Residue replacements in a minibinder against a sugar transporter subunit

The target was PTS sugar transporter subunit IIA from Fusobacterium.

Target sequence: MFEKKYIFRLNEKLTRDEVLETVGNKFYHDGIVTTGFVKAIQQREKDFPTGMILEKGTNIAISHTDDKYVIKDRIAIIIADNPVIFKSIENGENDIKCNIFFVMALTKENKNEILSAMADLFENYEDILKKFPLMTDEEILDILL

Starting design, a 66-residue minibinder: MAKKRRFIFKAFVFNTDDPNDRRTLIIEVEATSKKEARRKAWKEAEDIIETMGGFDIMAVFVVKSN

Here is the predicted structure of the unmutated complex.
Amino acid sequence: MFEKKYIFRLNEKLTRDEVLETVGNKFYHDGIVTTGFVKAIQQREKDFPTGMILEKGTNIAISHTDDKYVIKDRIAIIIADNPVIFKSIENGENDIKCNIFFVMALTKENKNEILSAMADLFENYEDILKKFPLMTDEEILDILL
Amino acid sequence: MAKKRRFIFKAFVFNTDDPNDRRTLIIEVEATSKKEARRKAWKEAEDIIETMGGFDIMAVFVVKSN
Repeated sequence: MFEKKYIFRLNEKLTRDEVLETVGNKFYHDGIVTTGFVKAIQQREKDFPTGMILEKGTNIAISHTDDKYVIKDRIAIIIADNPVIFKSIENGENDIKCNIFFVMALTKENKNEILSAMADLFENYEDILKKFPLMTDEEILDILL
Repeated sequence: MAKKRRFIFKAFVFNTDDPNDRRTLIIEVEATSKKEARRKAWKEAEDIIETMGGFDIMAVFVVKSN
């Protein structure tokens, strides 16, 4: 589900949709998703945004779209030097400036279990999540596995 | 003997046919662990949206309260 090649460290200022396109294109070329995934996840985030502020103040997002575009379960981890702006899951209006967020390809069979596991991660490991920018890819994967 | 605890969750749900129709459900459950509680909350959210038609679940997160 998590793999080193899907940890993206971004040094440039990119829009949300540019990051979703970059990740979605890699998922497509790797056989994780179908051709419609990029457009679908960009539209889903526009219509039903996933930005949120965790209990200790960490901004995150959990972008995912319709399982019909998904071949395999995979989660990309985005670590951005320049924050990427998402809208709030609670109201769709507030800007959530995310330096750490997740772009997910979730199959129908595993979506609920994976989303529940991600919620547990955010609730129990927020302090470590904040440190991802200072951690190696291997250290991050050791926490997540 | 493990005692039941009260948990409150927010379930963020959306209407796949209407981009302006998103809702937050407040779900209270009793369980002996957070893992059991989230499973119950997810199931209750599914039951609620089944009666609404056209909705799906985006996320179910615990609210820090009790």

All structures and binding effects here are model predictions, and experiments might show otherwise.

The first variant was W42T+F61L. Binder W42, in the first helix, had packed against target N112 and L115, and F61, in the third strand, against target M52, A119 and F122. When these replacements were put into the binder, predicted affinity fell. T42 made no lasting contact and L61 reached only M52, so the smaller side chains probably covered too little of this largely nonpolar surface.

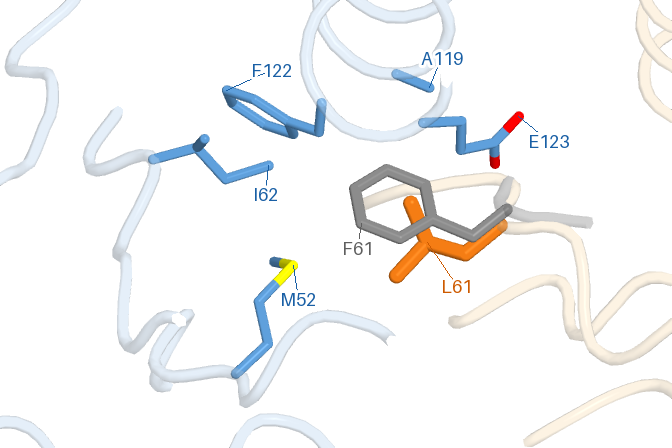
F61L beside target M52, A119 and F122, with the old side chain gray, the new one orange and target residues blue. Only one of the repeated predictions is pictured each time, with dashes for its possible hydrogen bonds; some don't hold up in repeat predictions, and the text doesn't count them.

K10Y+F12R+N15V altered the starting design's first strand. K10 had formed a salt bridge with target E90, F12 had packed against target I89 and E90, and N15 had grazed target F48. One would expect this variant to bind far more weakly than the start. No reliable pose emerged, though a charged arginine was plausibly a poor partner for nonpolar I89.

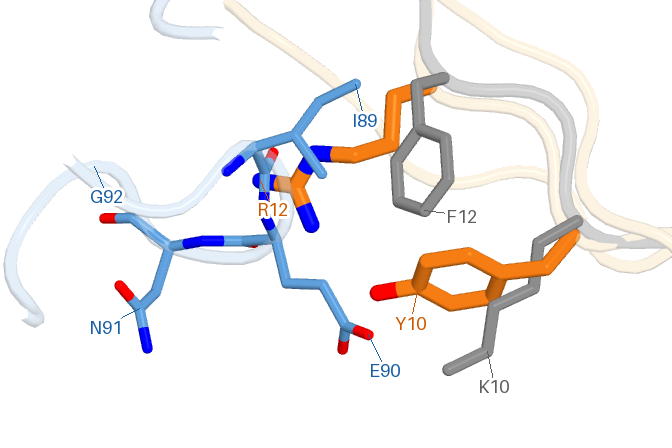
F12R and K10Y laid onto the earlier pose, near target I89 and E90.

In P19I+R38K+V60W+K64H, loop residue P19 had rested on target D47, while helical R38 had lain against target S116 and A119 and paired with D120 and E123. Binder V60 had brushed target A119, and K64 had no regular partner. The replacements made predicted binding much worse, leaving no dependable pose. Lysine may have lacked arginine's ability to span neighboring acids, or tryptophan may have crowded the interface.

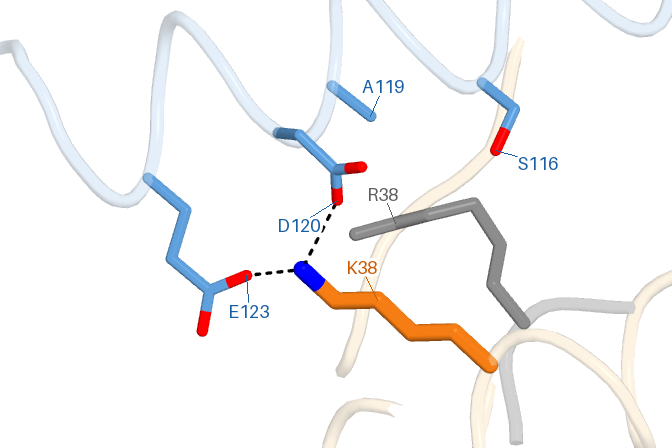
R38K beside target S116, A119, D120 and E123.

V60A+V62T+K64A changed the third strand, where V60 and K64 had little or no contact and V62 had packed against target E123 and hydrogen-bonded to it through the backbone. The variant was predicted to associate less readily than the start. T62 kept those contacts and added a hydrogen bond to E123, so the contacts did not explain the decline.

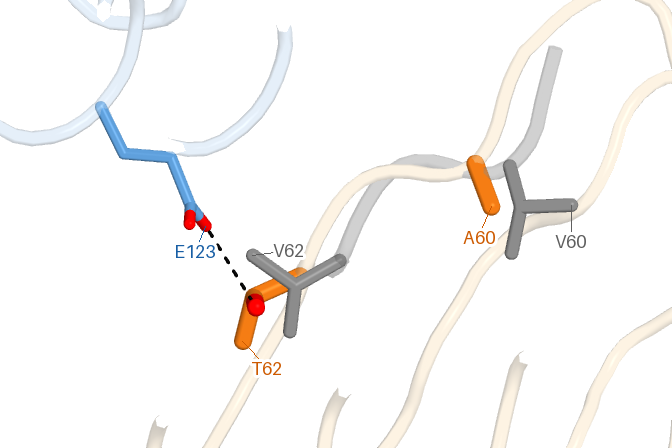
V62T and V60A near target E123.

E36A+V62L combined a replacement at that same E123 contact with one at helical E36, which had no steady partner. With these in the binder, predicted affinity rose, and the variant became the best design so far. L62 kept the backbone hydrogen bond but lost the packing, and A36 stayed clear of the target. The contacts offered no explanation, although alanine may have stabilized the helix.

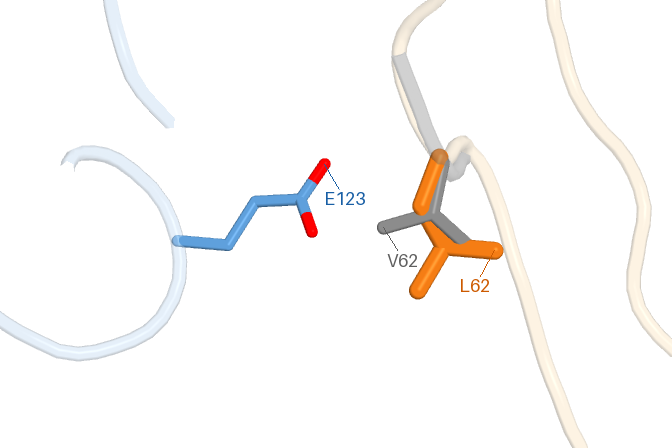
V62L beside target E123.

Next came R22E+I57K. R22, in the second strand, had hydrogen-bonded to the backbone of target D47 and N91 and leaned on F48, while I57 had grazed target K111. One would expect weaker binding than with the best design so far. The binder adopted a different pose, with E22 engaging target R44, K111 and H64, and K57 against target N112. The new salt bridges apparently did not compensate for the old arrangement.

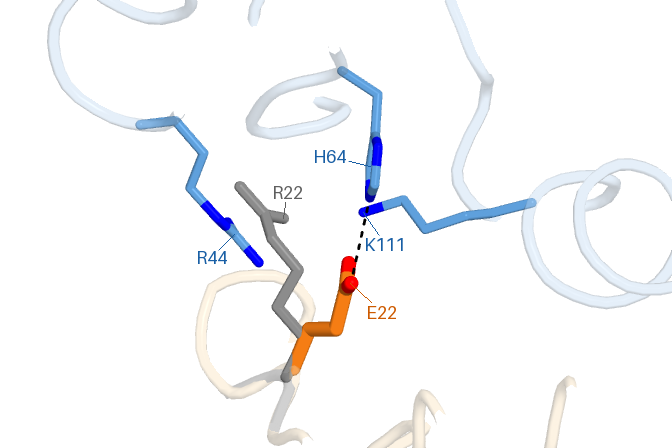
R22E near target R44, H64 and K111, with the old binder laid onto the new pose.

In F12A+F14L+N15T+A59L, F12 had covered target I89 and E90, and F14 target R44 and F48. Binder N15 had just reached target F48, and A59 target I62 and I89. The set made the binder much worse in the prediction, with no credible pose. Removing the ring at 12 or adding bulk at 59 could each have disturbed the fit around I89.

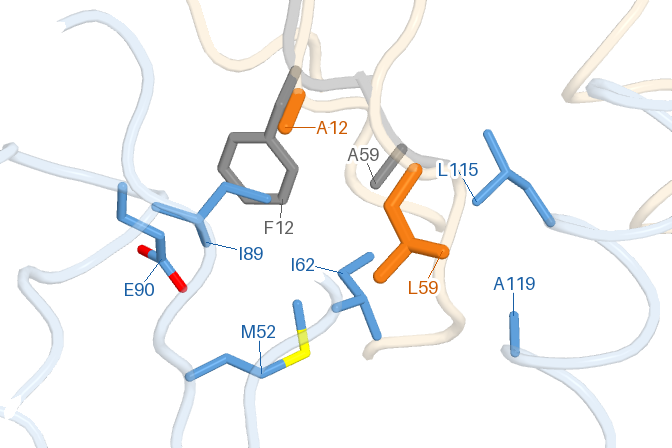
A59L and F12A among target M52, I62, I89 and E90.

F12M+P19A+R22K+I57V affected F12 on target I89 and E90, P19 on target D47, R22 at target D47, F48 and N91, and I57 near target K111. This variant was predicted to associate far less readily than the best design so far, and could not be placed reliably. Each replacement roughly preserved chemical character, suggesting that shape mattered at one or more of these sites.

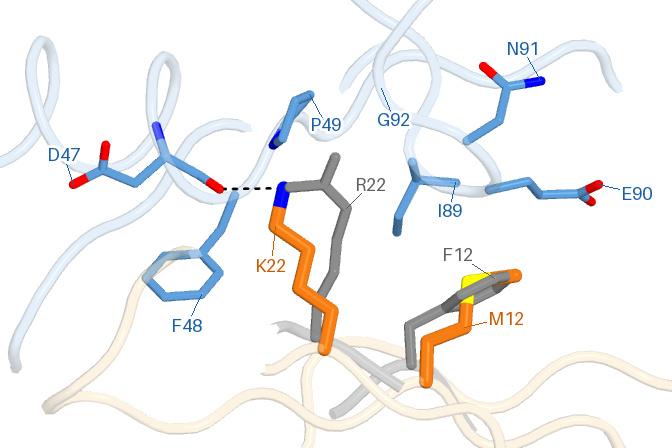
R22K and F12M near target D47, F48, I89, E90 and N91.

In F14V+T16L+K35R, F14 had packed against target R44 and F48, whereas loop residue T16 and helical K35 had no steady partners. When these were introduced, modelled affinity rose, and the variant became the best design so far. V14 and L16 both packed on F48, while R35 made no lasting contact. Binder D56 gained a salt bridge with target R44, and R22 left target D47 and F48 to lie against N91. The aliphatic pair may have enclosed F48 while freeing R44 for an acidic partner.

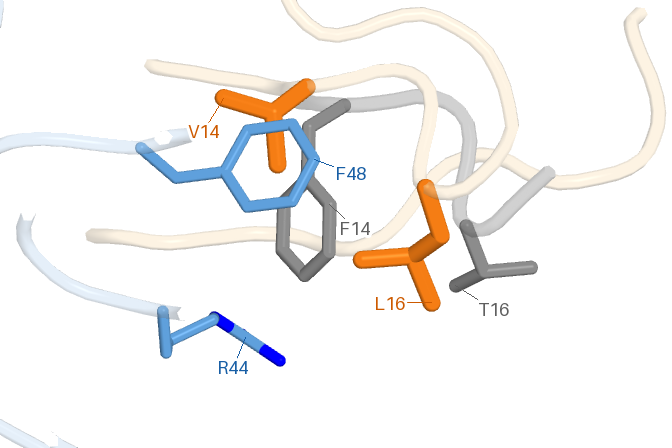
F14V and T16L beside target R44 and F48.

F12E+V14T+L16T+I57K replaced F12, on target I89 and E90, V14 and L16, on target F48, and I57, which skimmed target K111 and L115. One would expect far weaker binding than with the best design so far. No trustworthy pose was found. Polar groups probably suited I89 and F48 poorly, and E12 and K57 risked repulsion from target E90 and K111, respectively.

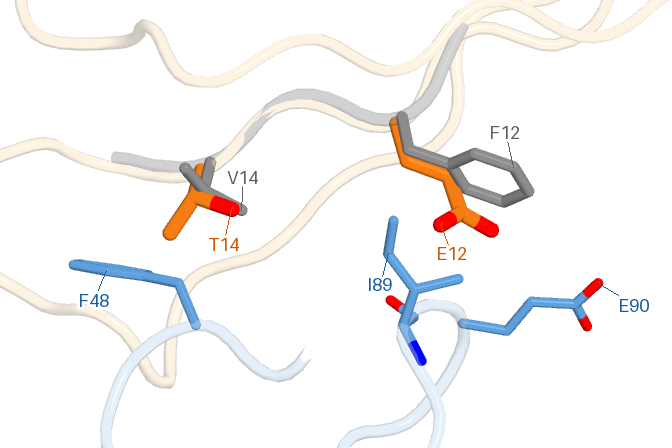
F12E and V14T laid onto the earlier pose, near target F48, I89 and E90.

K34N+E46N changed the first helix. K34 had formed a salt bridge with target E123 and a hydrogen bond with N124, and E46 had hydrogen-bonded to target N112. The pair made predicted binding worse. N34 had no steady partner, N46 only brushed N112, and binder K10 lost its salt bridge with target E90. The asparagines were probably too short to maintain the helix's polar contacts.

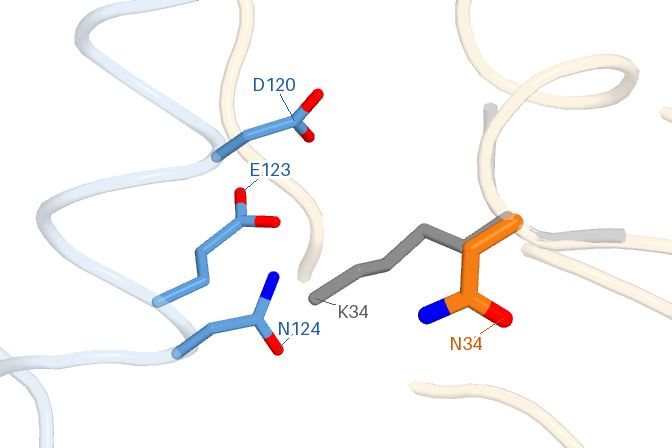
K34N near target D120, E123 and N124.

In P19R+W42Q+L62H, P19 had rested on target D47, W42 had contacted target N112 and L115, and L62 had made the backbone bond to target E123. The variant was predicted to associate much less readily. H62 kept that bond and R19 gained a salt bridge with D47, but Q42 hardly reached the target, and L16 left target F48. Lost packing, perhaps with a loop loosened by removing proline, may have outweighed the new charge pair.

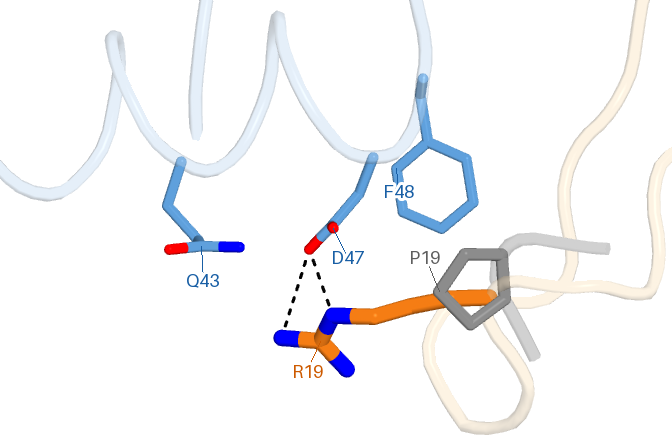
P19R beside target Q43, D47 and F48.

R22V+W42F+M58S+L62G involved R22 at target N91, W42 at target N112 and L115, M58 on target F48, and L62 at target E123. With these replacements, computed affinity fell steeply. F42 still packed, G62 kept the backbone bond, and S58 hydrogen-bonded to target R44. However, V22 traded N91 for F48, which L16 no longer touched. That rearrangement, or glycine destabilizing the strand, may have been costly.

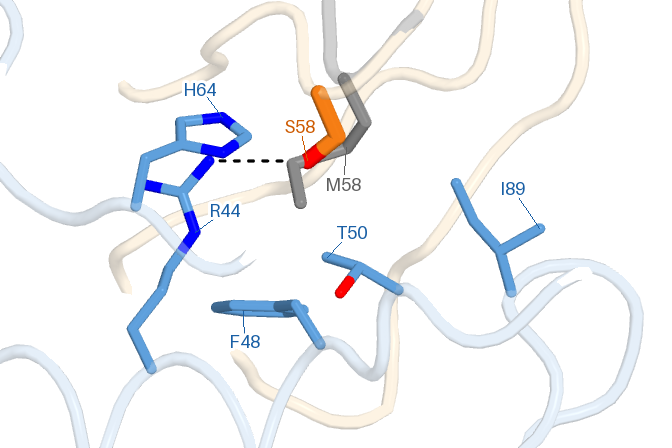
M58S among target R44, F48, T50, H64 and I89.

F12Y+F61H exchanged aromatic rings. F12 had lain on target I89 and E90, and F61 on target M52, A119, F122 and E123. One would expect this variant to bind more weakly than the best design so far. Y12 preserved its contacts, but H61 retained only M52, much as L61 had. This pointed to a need for a large nonpolar ring at 61, although neither replacement was tested alone.

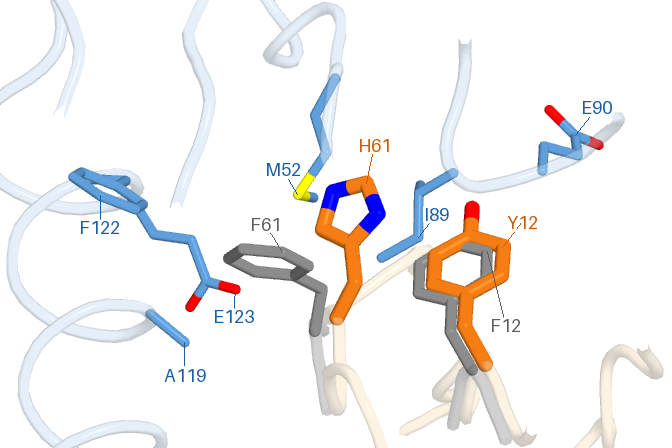
F61H and F12Y near target M52, I89, E90, A119 and F122.

In K34M+W42M+L62F, K34 had engaged target E123 and N124, W42 target N112 and L115, and L62 target E123. The replacements left predicted binding about the same, and were not carried forward. M34 lost contact, M42 packed only on N112, F62 kept the backbone bond, and K10 parted from target E90. Neither tryptophan at 42 nor the salt bridges from 10 and 34 therefore seemed indispensable, at least in this combination.

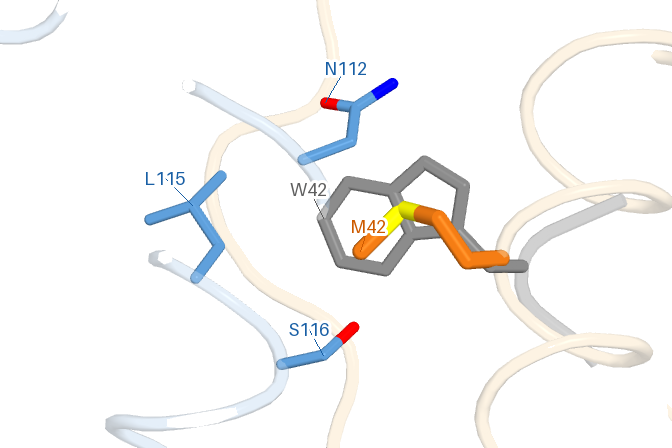
W42M beside target N112, L115 and S116.

K10R+D18N+P19F changed K10, paired with target E90, and loop residues D18, which grazed target F48, and P19, on target D47. The variant was predicted to associate far less readily. R10 kept the salt bridge, N18 lost its slight contact, and F19 packed on D47 and F48. These contacts did not account for the drop, which may have reflected proline's role in shaping the loop.

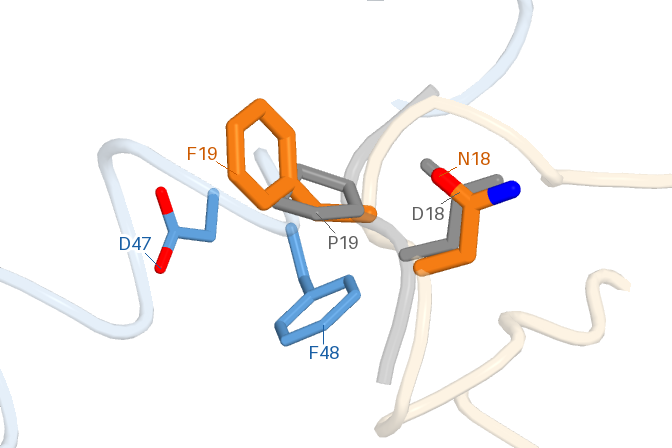
P19F and D18N beside target D47 and F48.

In R22Q+K34N+A59F, R22 had bonded to the backbone of target N91, K34 had engaged target E123 and N124, and A59 had lightly touched target I62 and I89. When these went into the binder, predicted affinity fell sharply. Q22 shifted to target D47 and F48, and N34 hydrogen-bonded to E123. F59 packed extensively against target M52, I62, L115, M118, A119 and F122, but binder F61 lost A119 and F122. The new ring seemed to compete with the existing one.

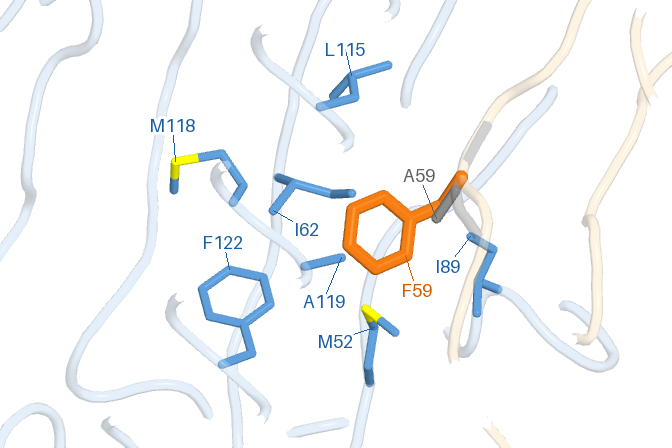
A59F among target M52, I62, L115, M118, A119 and F122.

In K43A+G54N+D56E+M58Q, binder K43 and G54 had no steady partners. In the third strand, D56 had paired with target R44 and K111, and M58 had packed on target F48. One would expect tighter binding from this variant, which became the best design so far. A43 and N54 stayed out of contact, and E56 kept the salt bridges. Q58 hydrogen-bonded to target R44 and the backbone of F48 and P49, and packed on I89. Its amide plausibly satisfied polar groups that methionine could not and the shorter S58 had only partly reached, though its effect was not isolated.

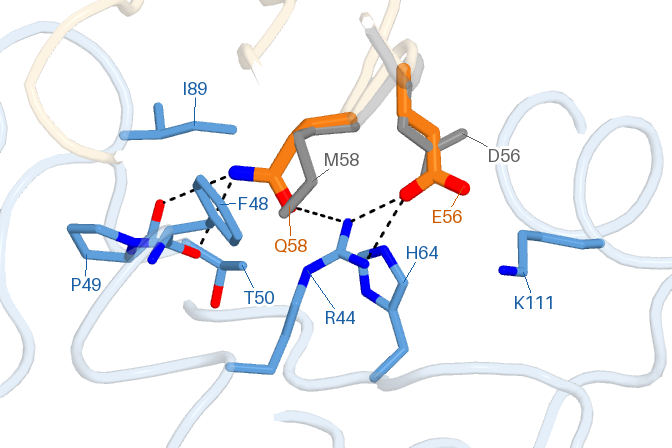
M58Q and D56E among target R44, F48, P49, I89 and K111.

L16A+R38K+E46D+E56V altered L16 on target F48, R38 at target S116, A119, D120 and E123, E46 at target N112, and E56 at target R44 and K111. The set made modelled binding much worse, and no convincing pose remained. Shortening several contacting side chains while removing the acid at 56 probably weakened the interface in several places.

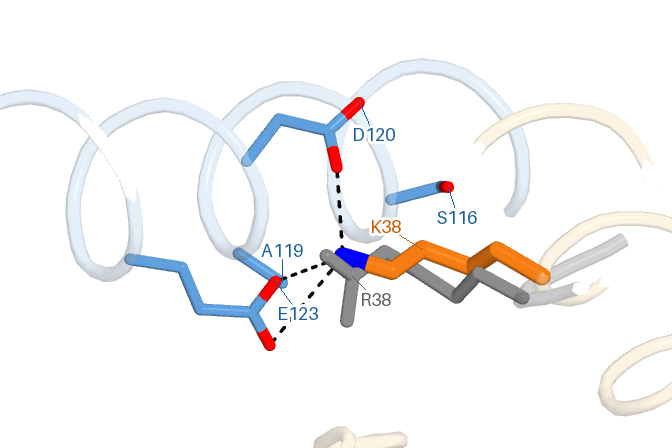
R38K near target S116, A119, D120 and E123.

The best design overall carried F14V+T16L+K35R+E36A+K43A+G54N+D56E+M58Q+V62L. It was predicted to bind far better than the start, with a confidently modelled interface.

Final sequence: MAKKRRFIFKAFVVNLDDPNDRRTLIIEVEATSKRAARRKAWAEAEDIIETMGNFEIQAVFLVKSN

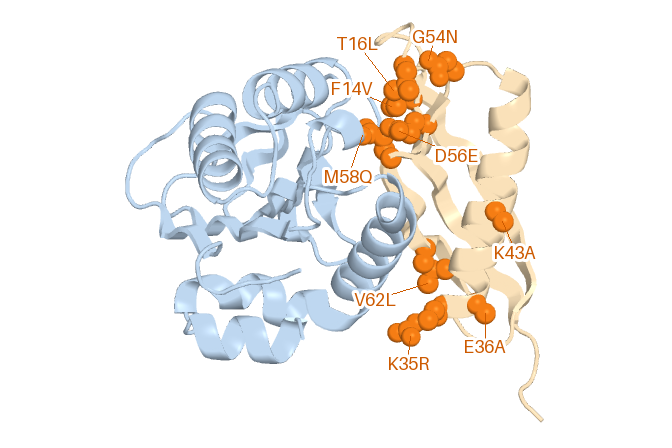
The final complex, with the target pale blue, the binder pale orange and side chains that differ from the start as orange spheres.

Because replacements always came in groups, the preferences of single positions remained inferences. For packing, the predictions favored phenylalanine at binder position 61 against target M52, A119 and F122, an aromatic ring at 12 against target I89 and E90, and aliphatic residues at 14 and 16 against target F48. Tryptophan suited position 42, by target N112 and L115, though methionine was tolerated in one combination. Position 62 bonded to target E123 through its backbone with varied side chains.

For polar contacts, the predictions favored arginine at 38 facing target D120 and E123, arginine at 22 facing target N91, an acid at 56 between target R44 and K111, glutamine at 58 beside target R44 and the F48–P49 backbone, and glutamate at 46 reaching target N112. They disfavored variants that replaced binder P19, R22 or R38, enlarged A59, shrank F61, or put charge at 12 or polar groups at 14 and 16. An added salt bridge or broader packing did not improve predicted binding when it displaced contacts that already fitted.